# Tuning a minibinder against an ArpU family regulator

The target was an ArpU family transcriptional regulator from Ligilactobacillus salivarius, and the sequence used may represent only one domain of the protein.

Target sequence: MNELSELLGDEKEIDIKKTIENVKYFFKVKYDKLLMLASEDQLQGIRYDKLKVTSSPINNIESTQLKRIKAQGYLNNINQCINSLDPLKAKVLRYRLIDNKMMIEVESIIGYSHKSTYRIFNNACYEFAQRLKLLADIDLVVYK

Starting minibinder, 69 residues: NPVDEDEARYFLQYLMKSDLSEEEKERFAEMMRNVKNDDQAQDVEEELYRAVKRRRRRASGKGGKKSKQ

Co-folded model of the target and the binder:
Amino acid sequence: MNELSELLGDEKEIDIKKTIENVKYFFKVKYDKLLMLASEDQLQGIRYDKLKVTSSPINNIESTQLKRIKAQGYLNNINQCINSLDPLKAKVLRYRLIDNKMMIEVESIIGYSHKSTYRIFNNACYEFAQRLKLLADIDLVVYK
Amino acid sequence: NPVDEDEARYFLQYLMKSDLSEEEKERFAEMMRNVKNDDQAQDVEEELYRAVKRRRRRASGKGGKKSKQ
Repeated sequence: MNELSELLGDEKEIDIKKTIENVKYFFKVKYDKLLMLASEDQLQGIRYDKLKVTSSPINNIESTQLKRIKAQGYLNNINQCINSLDPLKAKVLRYRLIDNKMMIEVESIIGYSHKSTYRIFNNACYEFAQRLKLLADIDLVVYK
Repeated sequence: NPVDEDEARYFLQYLMKSDLSEEEKERFAEMMRNVKNDDQAQDVEEELYRAVKRRRRRASGKGGKKSKQ
């Protein structure tokens, strides 16, 4: 019994509301920053149709490419965590937090009531936070 | 309370992108500012969603209104 308790480890009660708020904030701020850093347009948006004679340091270009590669790695891990959810939870999470749809829009797409859709979304956020902690070493979980 | 900041943001984004008139947009924005709880916010969101869909149907001609004799 003690060995099982140590294996399960996390007997603390999760603050579901604050954990969901952290997930929302993560997608609102950090996910959008990752998308910007990972964009090929960010690198291609630097016009070099001829050798640019500006004093832009080469190290800034290399630093930007490293940030792009890291951001792509994070986005890949995030996508894998979302895809590990039940398909309906994954869909609802993406509609709300990536596509920024109103709940009524999501309800109309998935065919569930307001309460059921909200519950599916909250469960999706909660499960996503736990998977992200385990699989991507990003900790959004809040304990009481 | 009564409206989560993210929910208000999604609502306003949907509202501003819509084809509704500026008067209708201001009316819906005012309705959302005045909600006191989640049920009222849901009612405002539903009303907006239906209004936008009705406008899209008229603009597209799909399922358009029948002329009356």

The site was largely helical. It included the target's basic residues K24, K28 and R96, a loop from N100 to M102, and the helical surface beyond it, bearing I104, E105, S108 and H114. Near the binder's N-terminus, D4, D6 and E7 formed salt bridges with K24, K28 and R96, respectively. Further along binder helix 1, Y10, F11 and Y14 lay against the loop and its flanks, while Q42 and Y49 reached the target from helix 3.

All structures here were modeled, and every verdict on binding is a prediction drawn from the modeled interface rather than a measurement. Each variant was built on the current lead, the best design up to that point, and compared with it.

## Helix 3 near target I104 and S108

The replacement Y49->I left computed binding essentially unchanged. The binder's tyrosine had rested against target I104, E105 and S108, with a hydrogen bond to S108. Isoleucine gave up that bond and settled against M102 and I104, both natural partners for a hydrocarbon side chain. Elsewhere, binder Q42 gained a hydrogen bond to H114 and binder E45 met I104, while D4 lost its salt bridge to K24. Gains and losses may have canceled, and the starting design remained the lead.

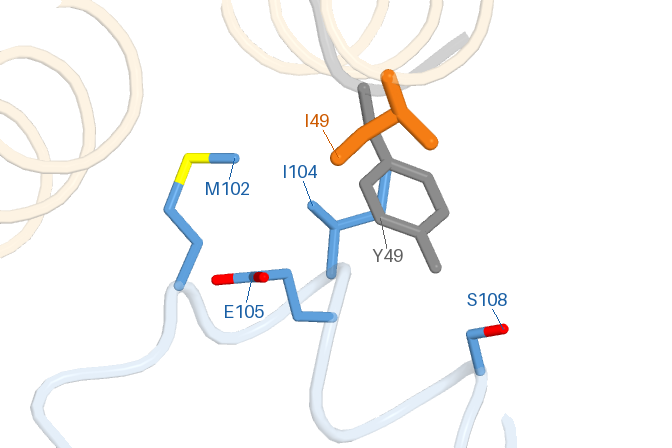
Y49->I beside target M102, I104, E105 and S108, with the old side chain in gray, the new one in orange and the target's residues in blue. These views use one predicted model apiece and draw its polar contacts as dashes; only those that persist from model to model count as bonds in the text.

With Y49->N, computed binding went down sharply. The model could not place this variant reliably, so there were no new contacts to interpret. Asparagine is short and polar, and it probably could not cover target I104 as tyrosine and isoleucine had.

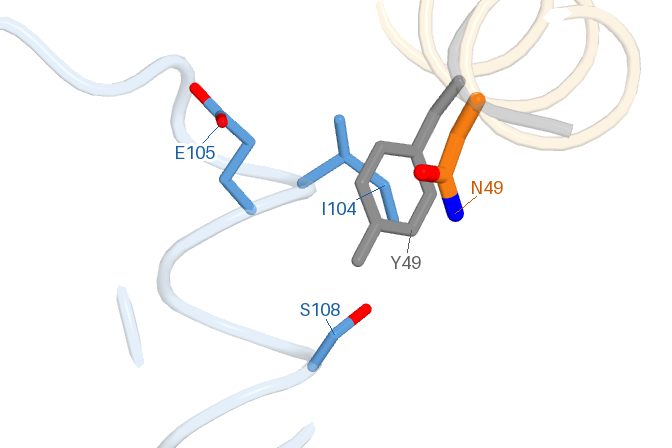
Y49->N laid onto the earlier design's pose, with target I104, E105 and S108.

Y49->R also underperformed badly in silico, and its position on the target was uncertain. Arginine has the length to replace tyrosine and might in principle pair with target E105, but it brings a charge to a partly nonpolar patch. Hydrophobic character seemed to matter more here than reach, and Y49 stayed.

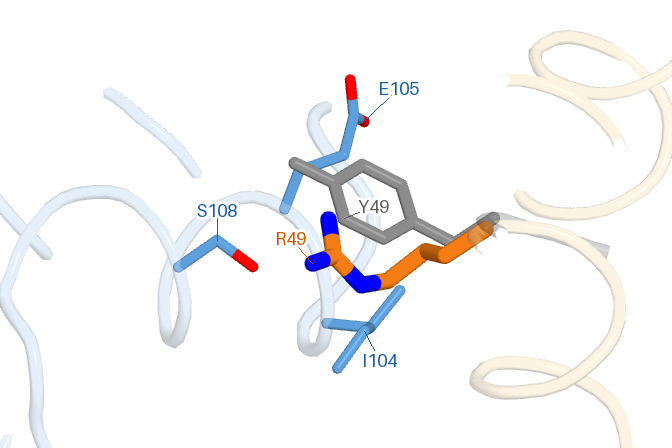
Y49->R superimposed on the earlier design's pose, near target I104, E105 and S108.

## The binder's acidic N-terminal segment

D6->E was predicted to diminish binding severely. At the start of helix 1, aspartate had formed a salt bridge with target K28. Glutamate keeps the charge and adds only one methylene group, yet no trustworthy binding arrangement emerged. The contacts did not explain so large an effect, which is a reminder that a chemically conservative replacement need not be a safe one.

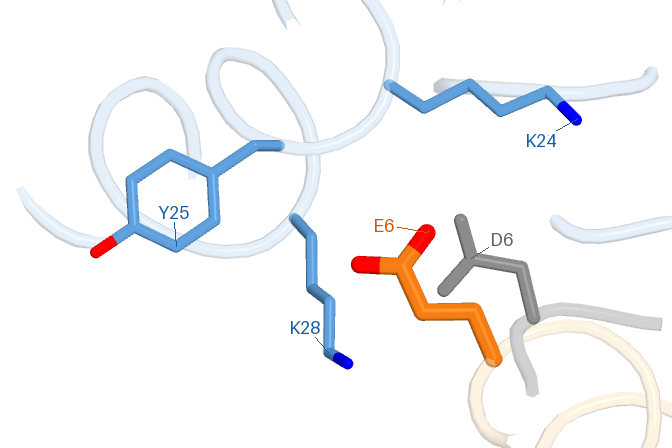
D6->E overlaid on the earlier design's pose, with target K24, Y25 and K28.

The opposite exchange next door, E5->D, ranked about level with the current lead. Neither side chain held a lasting contact with the target in these models, so shortening the acid had little to disturb. The lead kept E5.

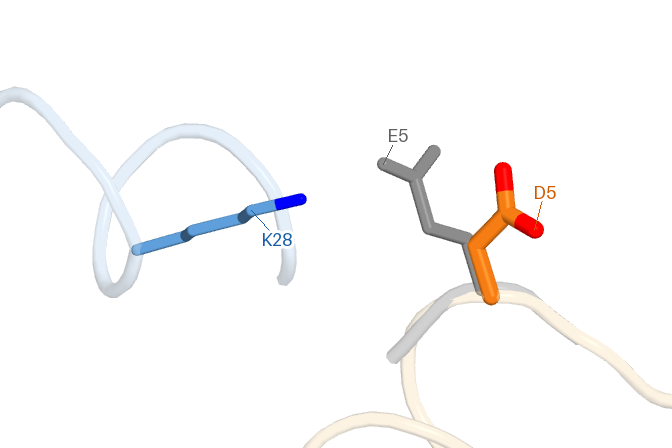
E5->D shown with target K28.

D4->L came out behind in the prediction. In the loop before helix 1, aspartate had paired with target K24, whereas leucine found no stable partner and the binder shifted on the target. Binder V3, D6 and Y14 picked up contacts with Y25, K28 and I104, respectively. However, E7 lost its salt bridge to R96, and Y10 lost both its packing against that residue and its hydrogen bond to the R96 backbone. The cost probably reflected this wider rearrangement, since the K24 bridge had also vanished in Y49->I without a net penalty.

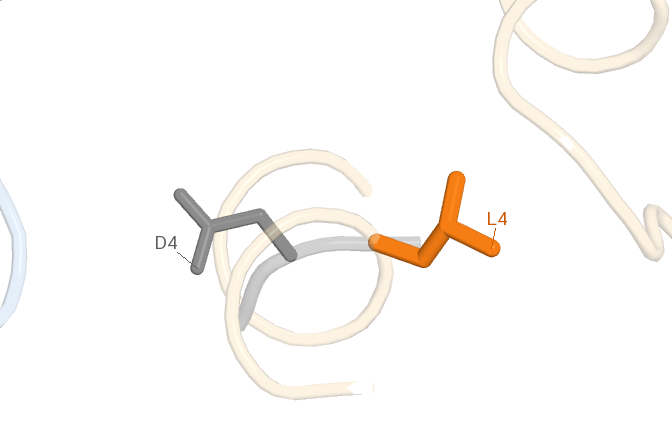
D4->L with the old binder laid onto the new pose and no target residue close enough to be drawn.

## Helix 1 along the target loop

Y10->A outperformed the current lead in silico. Tyrosine had leaned on target R96 and N100 and donated a hydrogen bond to the R96 backbone. Alanine gave up the R96 contacts and sat against N100 and M102, and binder E45 also came into contact with M102. A plausible reading is that the large ring had crowded the loop, and that a methyl group, which also suits a helix well, allowed a better fit. This variant became the lead.

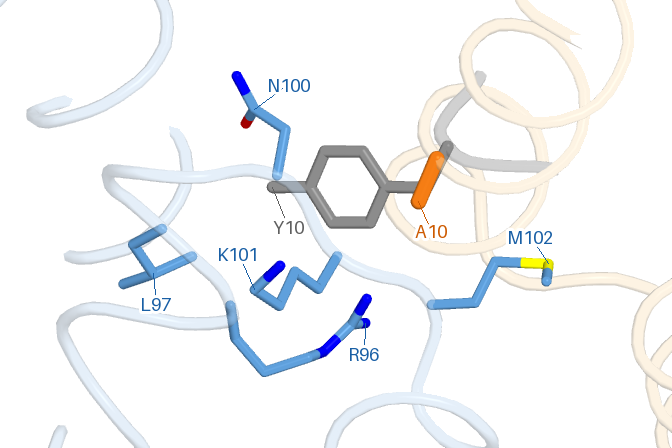
Y10->A among target R96, L97, N100, K101 and M102.

Roughly a turn further along the helix, Q13->N made no real difference to predicted binding. Glutamine had only grazed target D99 and N100, and the shorter asparagine just brushed N100. Trading one lightly engaged amide for another changed little, and Q13 was retained.

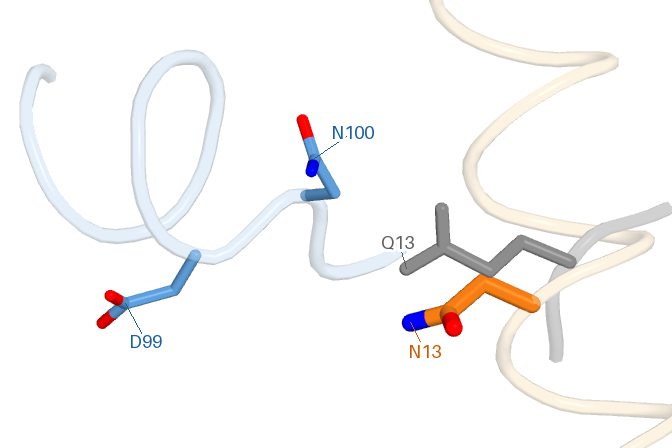
Q13->N next to target D99 and N100.

## Helices 1 and 3 around target M102 to H114

Y49->Q ranked lower than the current lead, which now carried A10. Where the binder's tyrosine had covered target I104, E105 and S108, glutamine made only glancing contact with M102, I104 and E105. A new salt bridge between binder D6 and target K24 did not make up the difference. Together with the asparagine, arginine and isoleucine variants, this suggested that position 49 needed a substantial nonpolar surface.

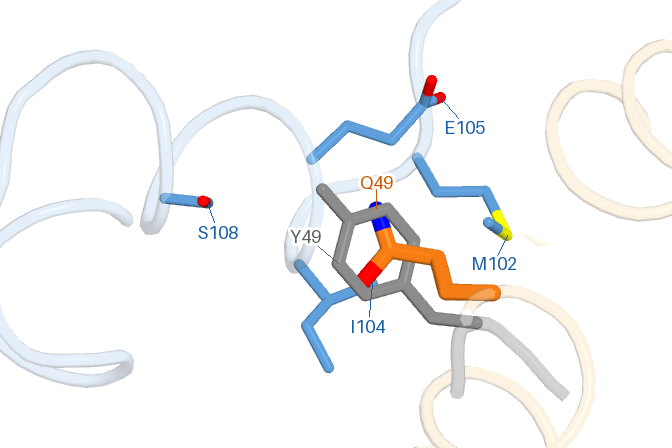
Y49->Q with target M102, I104, E105 and S108.

Computed binding fell steeply with E7->I. In the current lead, this helix 1 glutamate formed a salt bridge with target R96, lay against M103 and hydrogen-bonded to the M103 backbone. The variant could not be positioned with any confidence. A branched hydrocarbon may have been a poor match for a spot bordered by a charged side chain and a polar backbone group.

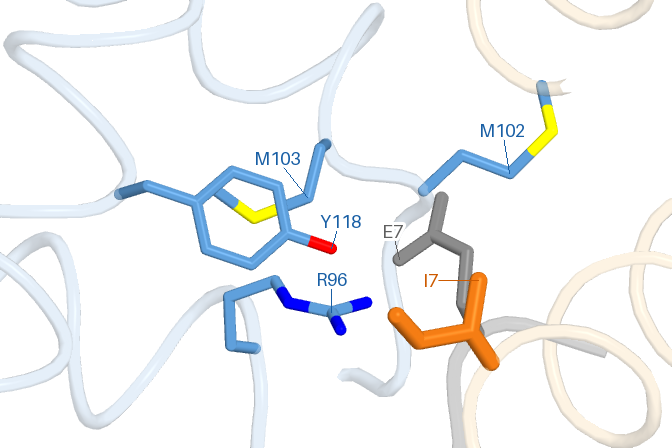
E7->I placed on the earlier design's pose, with target R96, M102, M103 and Y118.

The pair E5->W/E46->I neither raised nor lowered computed binding appreciably. Binder E5 formed a salt bridge with target K28 in the current lead, and tryptophan abandoned it without finding another steady partner. On helix 3, isoleucine touched target I104 just as glutamate had. Both positions appeared tolerant, although opposing effects could have been hidden within the pair. Neither replacement was kept.

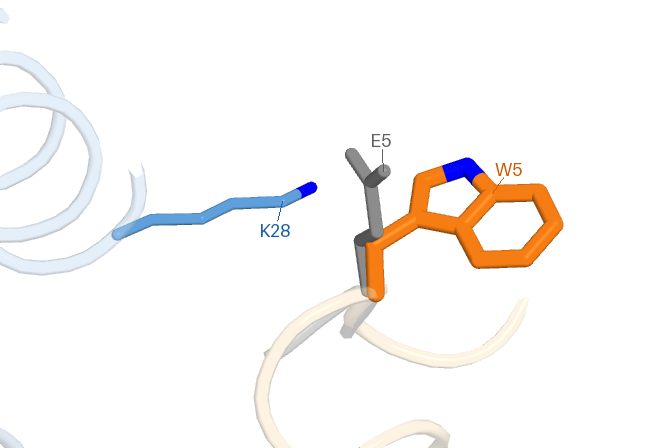
The E5->W replacement with target K28.

Q42->Y/E46->K was predicted to boost binding. Binder Q42 had rested against target H114, whereas tyrosine spread across I104, E107 and H114 and hydrogen-bonded to E107. Its ring offered a broad packing surface and its hydroxyl a partner for the acid. K46 preserved the contact with I104, and its positive charge may have suited a helix bearing E105 and E107, although it made no salt bridge. Binder Q13 also gained a hydrogen bond to the N100 backbone. Because the replacements were made together, neither could be given the credit alone, and both entered the lead.

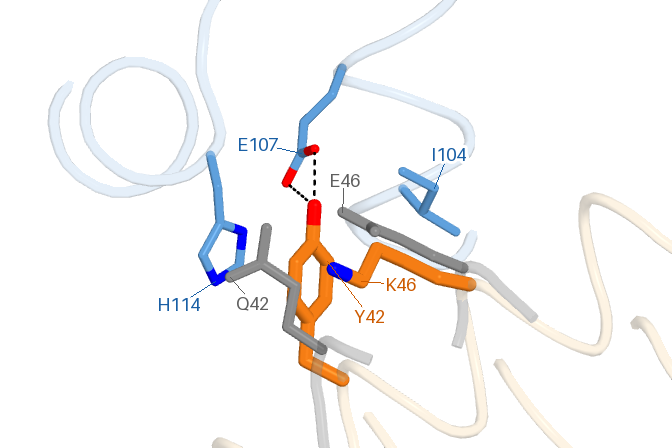
Q42->Y/E46->K facing target I104, E107 and H114.

After D38->S, the predicted ranking stayed about where it was. This helix 3 position had no persistent contact with the target as either aspartate or serine. Binder A10 and Q13 made additional contacts with target N100, including a hydrogen bond from Q13, but these brought no clear benefit. The lead kept D38.

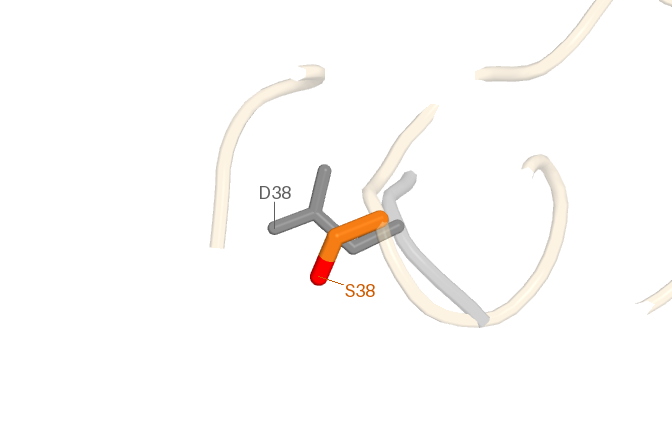
D38->S, with no target residue near enough to be drawn.

## Binder positions flanking target M102 and M103

E7->W/A10->N came out far behind in the prediction. Tryptophan lay against target M103, H114 and Y118, but lacked the glutamate's salt bridge to R96 and its hydrogen bond to the M103 backbone. Asparagine exchanged alanine's contact with M102 for contacts with N100 and K101, and hydrogen-bonded to the backbone of R96 and K101.

Binder E45 also gained hydrogen bonds to the backbone of M103 and I104, while Q13 lost those to the D99 and N100 backbone and Y49 lost its bond to S108. Larger side chains at both positions may have strained the fit around the loop, though the blame could not be divided between them. A wealth of new contacts had not made a better design.

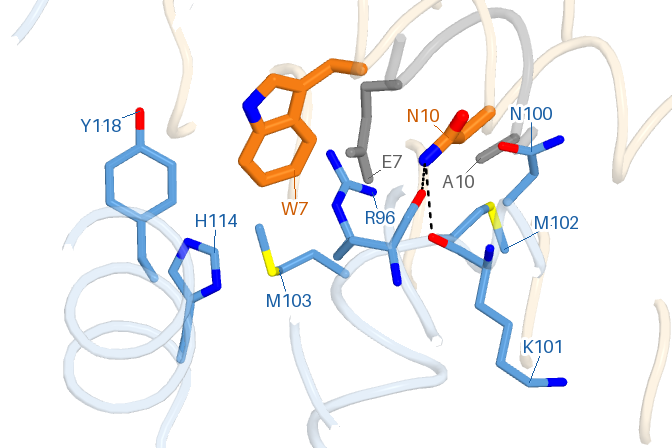
E7->W/A10->N amid target R96, N100, K101, M102, M103, H114 and Y118.

E45->Y underperformed the current lead in silico. On helix 3, tyrosine met target M102 as glutamate had, so its ring won no new partner. Binder E7 and A10 gained contacts with M102 and N100, respectively, while Q13 traded its hydrogen bonds to the D99 and N100 backbone for a different one to N100. The added bulk may have disturbed the way the loop sat against the binder, and the replacement was dropped.

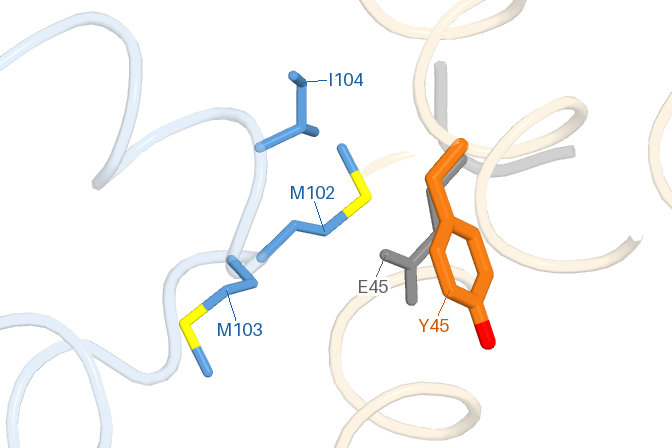
E45->Y beside target M102, M103 and I104.

Computed binding held roughly steady with E7->R. Arginine lost the glutamate's interactions with target M103 and only skimmed R96, but neighboring binder D6 formed a salt bridge with R96, which may have compensated. An acid at position 7 was therefore not indispensable. Given the isoleucine and tryptophan variants, a flexible, polar side chain looked like the more general preference. The lead kept E7.

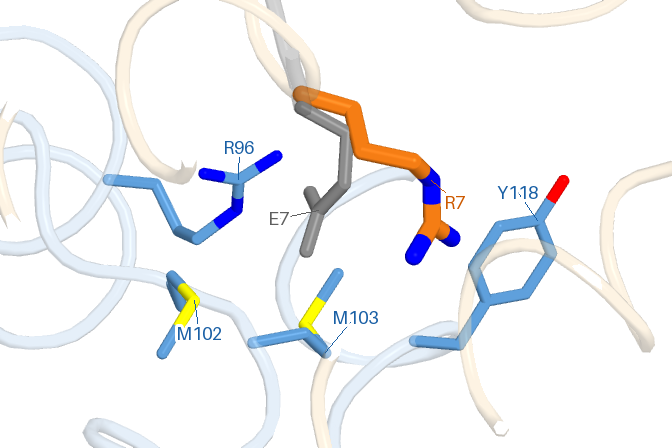
E7->R with target R96, M102, M103 and Y118.

For E45->A, computed binding went up. Glutamate had pressed against target M102, whereas alanine only lightly touched M102 and I104. The added contacts appeared elsewhere: binder D4 formed a salt bridge with R96, E7 reached M102, and A10 met K101. Since tyrosine had ranked lower at this position, the likely lesson was that it needed to leave room, and removing a charge beside nonpolar residues may also have helped. This variant became the lead.

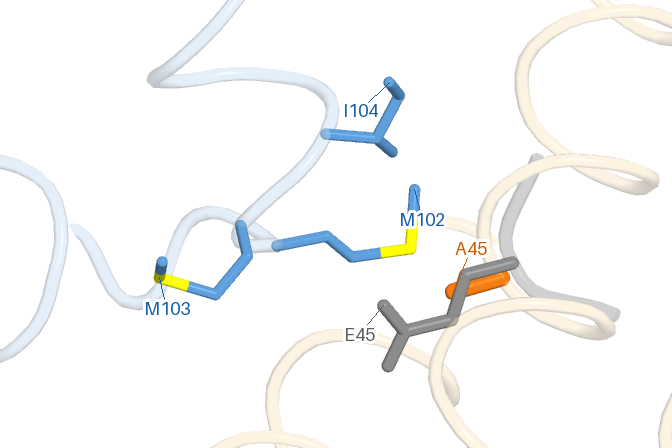
E45->A near target M102, M103 and I104.

## The interface as a whole

The best design carried Y10->A/Q42->Y/E45->A/E46->K. It ranked far higher than the starting design in predicted binding, and its interface was modeled with confidence.

Final sequence: NPVDEDEARAFLQYLMKSDLSEEEKERFAEMMRNVKNDDQAYDVAKELYRAVKRRRRRASGKGGKKSKQ

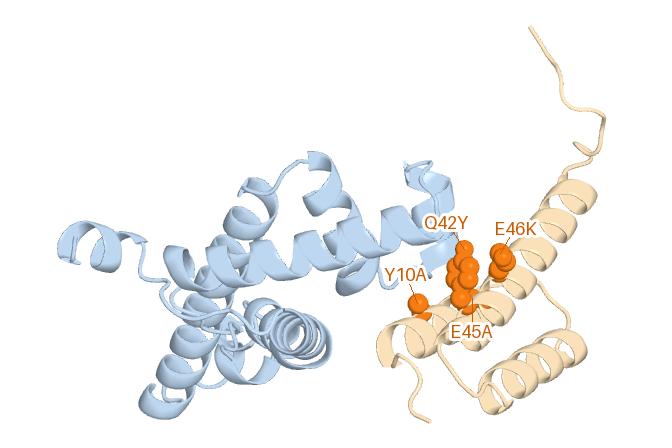
The whole final complex, with the target in pale blue, the binder in pale orange and the side chains that differ from the start as orange spheres.

The predictions favored a binder that surrounded target M102 and I104 with nonpolar surface without crowding them. Alanine suited binder positions 10 and 45, while F11 and Y14, which were never varied, lay against M102. Position 49 needed a sizable hydrophobic side chain, either tyrosine or isoleucine. Y42, spanning M103, I104, E107 and H114, was favored in combination with K46 against I104.

Toward the target's basic residues, the predictions favored keeping the acidic N-terminal segment. In the final model, binder D4 paired with K24 and R96, E5 with K28 and E7 with R96, while D6 rested against K24. Aspartate was preferred at positions 4 and 6, and position 7 accepted glutamate or arginine. The replacements tried at positions 5, 13 and 38 made little difference.

The choices to avoid, according to the predictions, were asparagine, glutamine or arginine at position 49, tyrosine at 10 or 45, leucine at 4, glutamate at 6, isoleucine at 7, and tryptophan at 7 combined with asparagine at 10.